Target, a DUF2199 domain-containing protein from Labilithrix: MAFRCTACDADHEALPDLGMRAPDPYLAVPEDERAARTTFSEDRCTVEDDDGVHYFVRGVLYIPIHGQDEPFGLGVWVSQSRTNYERYERNEDMEPTFGWLVNRIGHYAEDTLLLKTRVHFHGGTSRPTFELEPTAHPLALDQRCGISLARAWEIVHRYLPN

Starting design, an 83-residue minibinder: MIEEIRELLKIEDAYELRRALYVYAAENGLLFEWDEDLSPLRRGLNRAFNRHFEKLPRPTDEDKVEEAVDGLVEELKEVEAAN

A model of the two together, with the target as the first chain:
């Protein structure tokens, strides 16, 4: 269905996928140090610092859209323990784990770093999905209650140069 | 609590009602945050709220919204009476 966007005053037919390129800790590593201190792929990332090695996985934080069957999907990164990261890497069957959100999502006034998530693994066929702890944080509110389609497009427009 | 939740029932739009209930819960310590150390009364209230909140249809079915909110009110009364 076409939608008249109030953010850019244009008609849109479909909401695009949106995703963070990498965990914020990865982006914080100077580019000339990344080969020595990190590993990085589409689905997984490690970062070494003075405290040791930190493990991150990519997945989807789905946010329902009012009046739509399809949710807004936001690709983000969360932390994992070494043990759970290695199990995921080996494609083992996994019960849900906990992970901390490691992307600052700039359209939220309250910082999104270290929001607690439950990480749901779906075998080798799908990316993990993330369920936020039901707190007062606006991102948790949005995931638990949904957002308007206009709001979803506002978010997209902050990340896409259309 | 009960009277405040009944006031929220007057919101006719399912999307706005769901958001208002969540905000009310956040303001009143009714969200079921993980690893909370709760008294038996508070745990019962939070579980009742969360059970019925999760039954609310995602934003399109007004009849089921009303049913879920009515169930919430009745369960909250039962939890308070038991504690």

The site centred on a helical stretch of the target (L141, D142, R144, C145), the loop at P134 to A136, and a second loop around H66. The binder met it mainly through helix 2 and adjoining or nearby loops. All structures and binding effects were computed, so experiments might show otherwise.

Each round was built on and compared with the current lead, and its edits were kept only if it took the lead. Edited positions always belong to the binder.

## Round 1

Y15->H + Y22->E + F53->E replaced three aromatic residues. On the target, Y15 had touched H66 and I147, Y22 had lain against L141, R144 and C145 and hydrogen-bonded to the T135 backbone, and F53 had grazed R144 and C145. The variant was predicted to bind far less strongly. It could not be placed reliably, perhaps because glutamate suited the largely nonpolar surroundings of Y22 poorly.

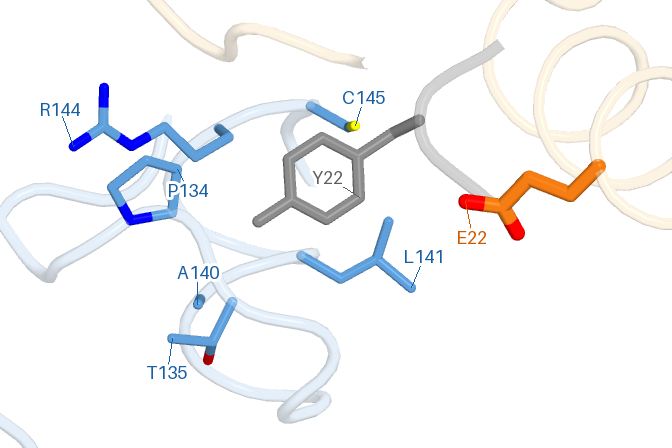
Y22->E overlaid on the earlier pose, with the old side chain gray, the new one orange, and target residues including T135, L141 and C145 blue. The close-ups each come from a single predicted structure, whose polar contacts are dashed; only those that persist from model to model count as bonds in the text.

## Round 2

Before Y15->F + R18->M + E33->D + T60->I, Y15 touched target H66 and I147, and R18 met target C145 and the R144 backbone. E33 sat near the target's like-charged E133, and T60 brushed its G67. Modelling suggested better binding, and this design became the current lead.

The pose shifted. I60 rested against target P64 and H66 and made a backbone-to-backbone hydrogen bond with G67, while F15 and M18 retained target H66 and C145, respectively. D33 had no stable contact. The loop anchor and reduced repulsion may have outweighed lost hydrogen bonds to target T135, R144 and G146.

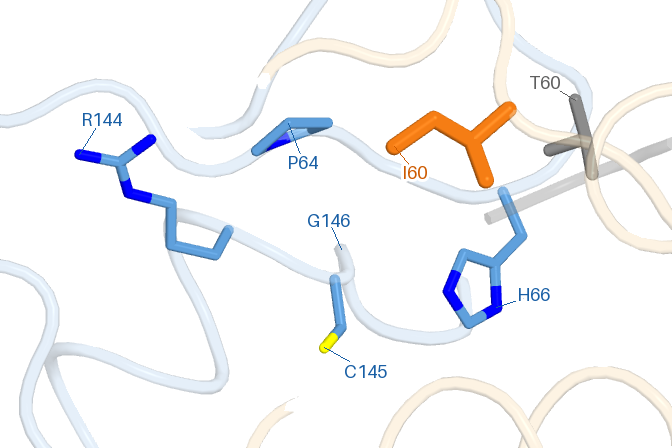
T60->I near target P64 and H66, with the old binder overlaid on the new pose.

## Round 3

F15->W + R19->K + F32->Y + P59->Q altered, in order, contacts with target H66, a salt bridge to D142, a faint touch on E133 and P134, and contacts with G67 to D69. According to the model, the edits likely diminished binding greatly. W15 still met target H66 and Y32 met E133, but K19 lost the salt bridge and Q59 retained only target Q68. Lysine may have lacked arginine's reach.

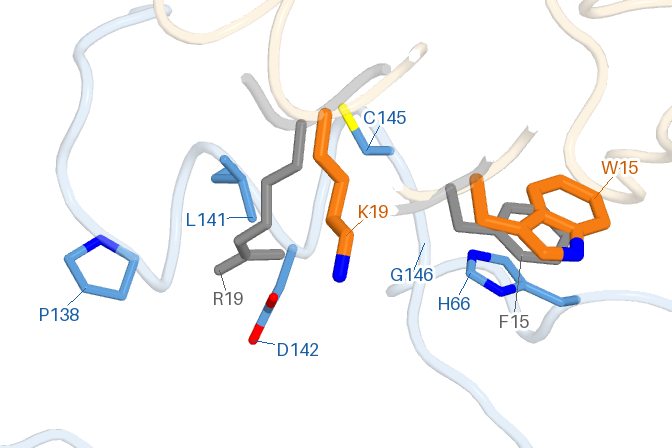
R19->K and F15->W with target H66, L141, D142 and C145.

## Round 4

L17->R + F53->Y + G71->E changed residues with no lasting target contact. The variant was predicted to bind more strongly and became the current lead. Y53 reached target C145, while R17 and E71 stayed off the interface. Binder R19 and Y22 regained hydrogen bonds to the target's G146 and T135 backbones, suggesting that helix 2 was better seated.

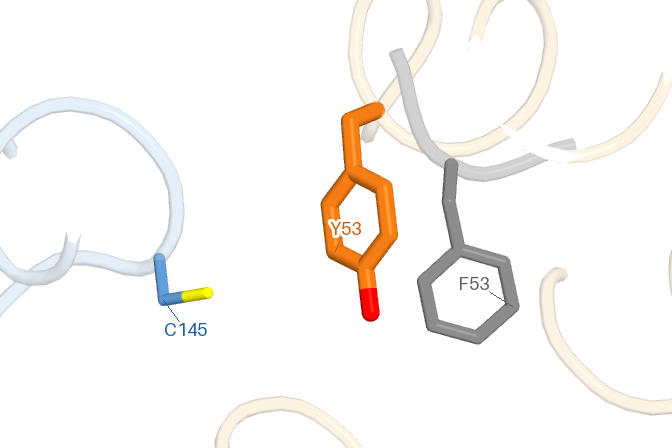
F53->Y beside target C145.

## Round 5

In M18->I + R19->L + D61->N, M18 had touched target C145, R19 had engaged L141, D142, C145 and G146, and D61 had skimmed G67. Calculations suggested much poorer binding. The binder adopted a different pose in which, of the edited residues, only L19 held a contact, with target C145. Leucine's inability to form arginine's polar bonds probably contributed.

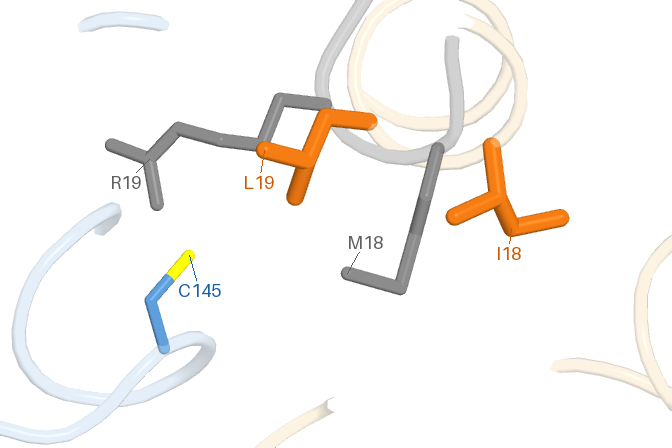
R19->L and M18->I near target C145, with the old binder overlaid on the new pose.

## Round 6

F15->W + R19->L + F32->S replaced the partners of target H66 and D142, along with the unengaged F32. The model indicated sharply diminished binding. No dependable pose emerged, and removal of the salt bridge was again a plausible cause.

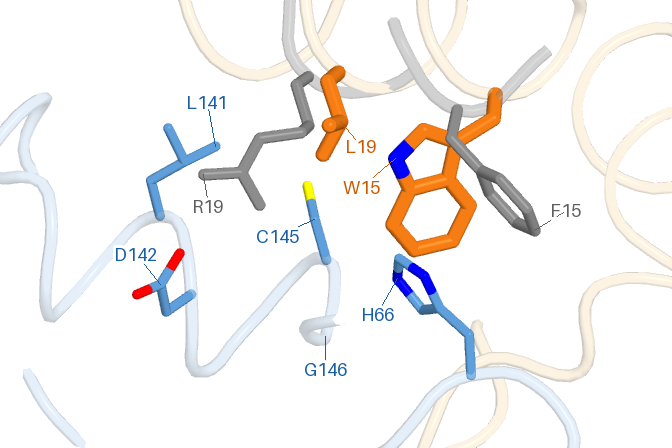
R19->L and F15->W overlaid on the earlier pose, with target H66 and D142.

## Round 7

V23->I + E27->K + I60->G + D61->T altered contacts with target L141 and A136, the anchor on P64, H66 and G67, and a marginal touch on G67. The variant was expected to bind far less strongly. Its placement was uncertain; glycine may have loosened the anchor by removing a side chain and adding flexibility.

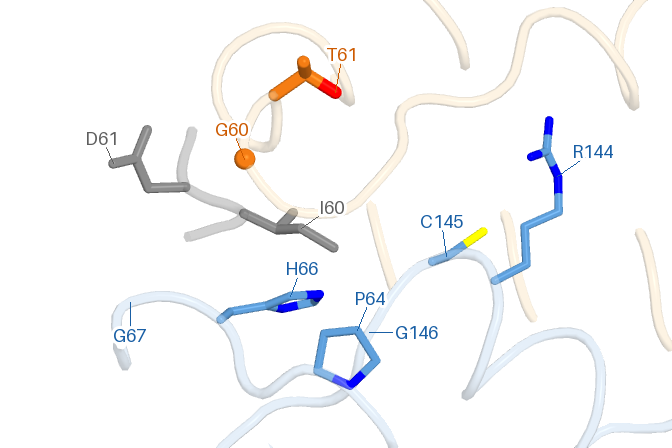
I60->G and D61->T with target P64, H66 and G67.

## Round 8

F15->Y + E27->F + I60->V changed both residues lying against target H66, plus E27 beside target A136. Modelling suggested much poorer binding. It gave no trustworthy pose, so contacts could not separate the shorter valine's effect from those of the aromatic edits.

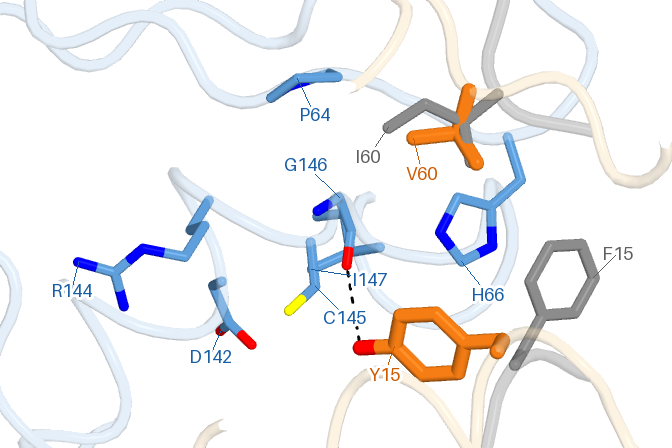
I60->V and F15->Y with target P64, H66 and I147.

## Round 9

M18->D + A26->I + E27->D + I60->M affected contacts with target C145, T135, A136 and the H66 loop. By the model's account, binding likely fell steeply. The pose was unresolved. A charge beside target C145, or crowding where the small A26 had fitted, could have been responsible.

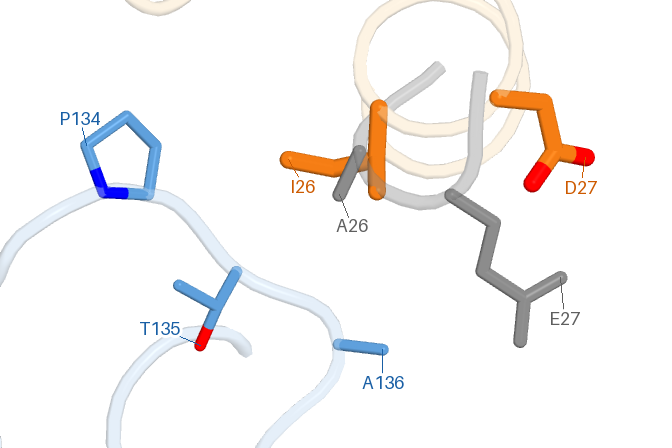
A26->I and E27->D with target P134, T135 and A136.

## Round 10

M18->W + Y22->F + E27->D + R58->F replaced neighbours of target C145, T135, A136 and P64, respectively. The variant was predicted to bind much more weakly. No reliable arrangement was found. Tryptophan may have been too bulky, and phenylalanine lacked the hydroxyl for bonding to target T135.

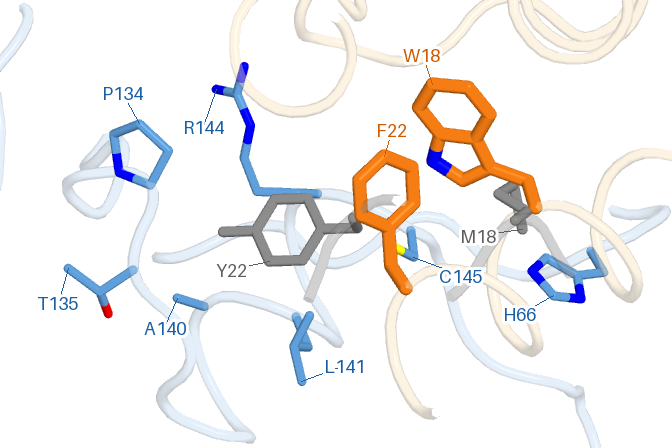
Y22->F and M18->W with target T135, L141 and C145.

## Round 11

M18->Q + R19->M + I60->Y changed the residues facing target C145, D142 and the H66 loop. Calculations pointed to far poorer binding. They left the binder's position uncertain. Methionine could not preserve the salt bridge, and tyrosine may have overfilled the loop site.

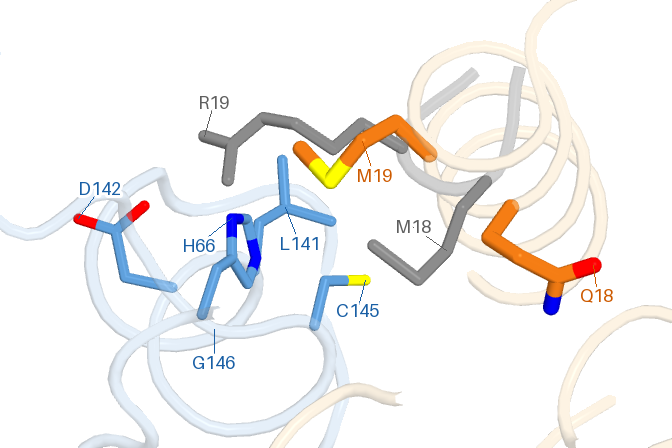
R19->M and M18->Q with target L141, D142 and C145.

## Round 12

M18->I + R19->D + R58->M + P59->L altered contacts with target C145, D142, P64, G67 and Q68. The model indicated greatly diminished binding. No credible pose formed, possibly because D19 put a negative charge opposite target D142.

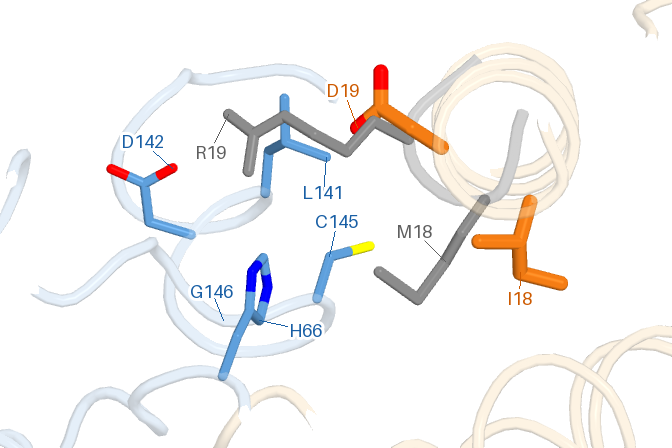
R19->D and M18->I overlaid on the earlier pose, with target D142 and C145.

## Round 13

F15->E + I60->A + A82->S replaced both partners of target H66 and the noncontacting A82. The variant was expected to bind far less strongly. It could not be positioned with confidence, plausibly because too little nonpolar surface remained against that histidine.

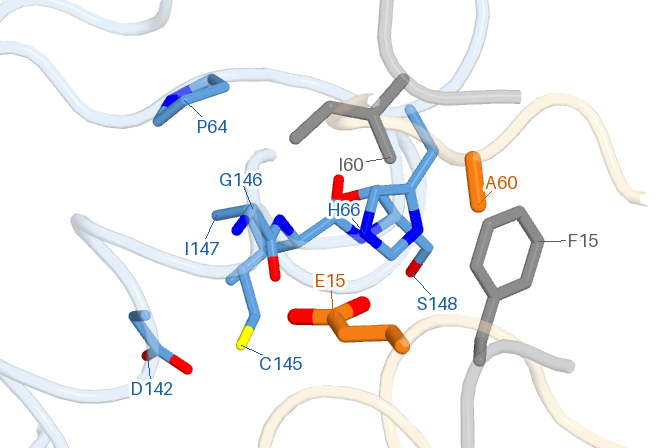
I60->A and F15->E overlaid on the earlier pose, with target P64 and H66.

## Round 14

Before Y22->F + L31->I + D61->N, Y22 bonded to target T135, L31 touched P134, and D61 grazed G67. Modelling suggested much poorer binding. I31 and N61 preserved their contacts, but F22 lost target T135 and A140. Binder R19 also lost its bond to target G146, and Y53 left C145. The missing hydroxyl was the likeliest cause, although it was not tested alone.

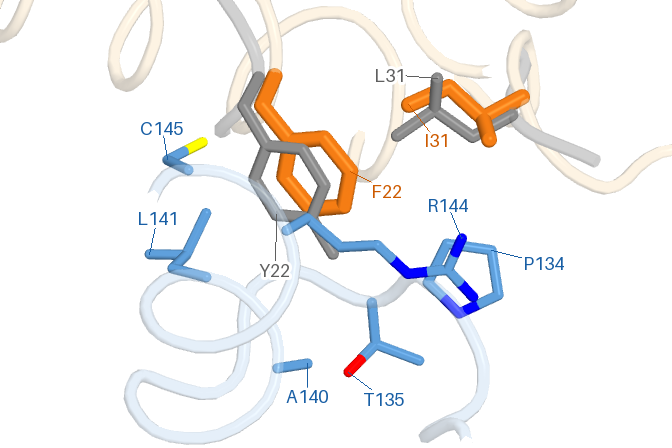
Y22->F and L31->I with target P134, T135 and A140.

## Round 15

F15->Y + Y22->F + F32->V + I60->T changed the partners of target H66 and T135, plus the unengaged F32. According to the model, binding likely diminished greatly. In a shifted pose, Y15 met target H66 and G67, F22 retained only C145, and T60 touched only Q68. Binder Y53 took over the hydrogen bond to target T135, apparently without making up for these losses.

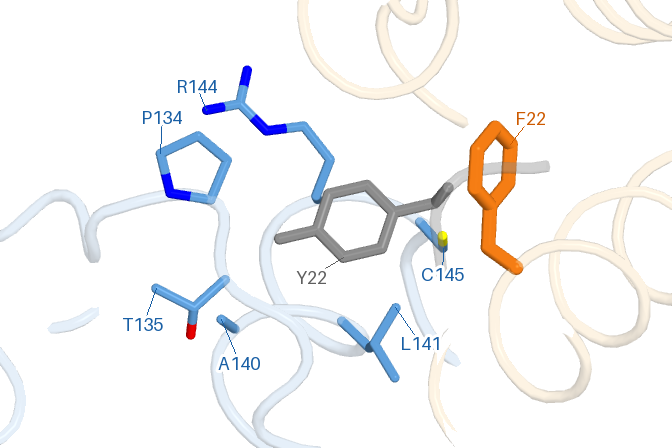
Y22->F with target T135, L141 and C145.

## Round 16

In F32->M + D61->E + E66->K, only D61 had even lightly touched the target, at G67. The variant was predicted to bind more strongly and became the current lead. E61 still grazed target G67, and M32 and K66 made no lasting contact, so the contacts did not explain the gain.

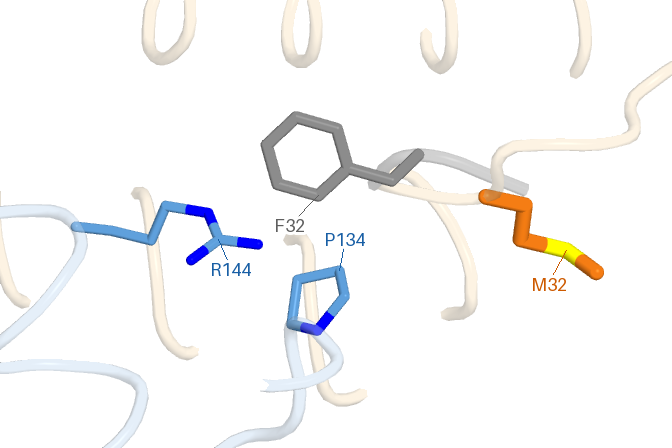
F32->M with target P134 and R144.

## Final design and target preferences

The best design combined the edits of rounds 2, 4 and 16. It had a confidently modelled interface and was predicted to bind far better than the start.

Final sequence: MIEEIRELLKIEDAFERMRALYVYAAENGLLMDWDEDLSPLRRGLNRAFNRHYEKLPRPIEEDKVKEAVDELVEELKEVEAAN

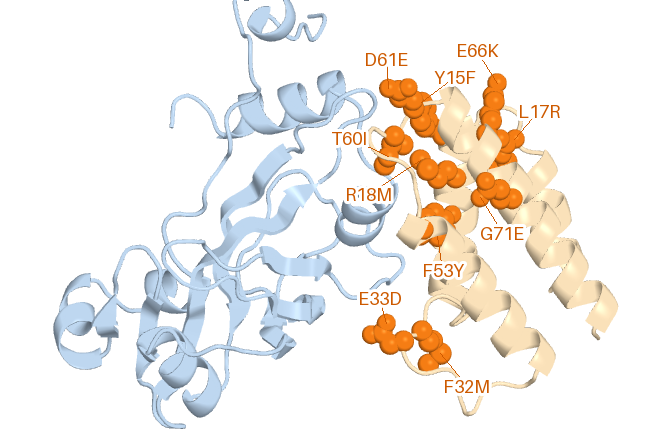
The final complex, with the target pale blue, the binder pale orange, and side chains that differ from the start as orange spheres.

Because edits always came in groups, preferences at single positions remained inferences. The predictions favored a core of binder R19, pairing with target D142 and the G146 backbone, and binder Y22, with its ring against the target helix and its hydroxyl toward the T135 backbone. Around this core they favored nonpolar F15 and I60 at the target's H66 loop, flexible M18 and aromatic Y53 at its C145, and a small A26 against its T135 and A136. Binder D33 added a salt bridge to target R118 in the final model.

The predictions disfavored variants that replaced R19, even with lysine, removed the Y22 hydroxyl, exchanged I60 for smaller or bulkier residues, or put acidic side chains at binder positions 15, 18, 19 or 22.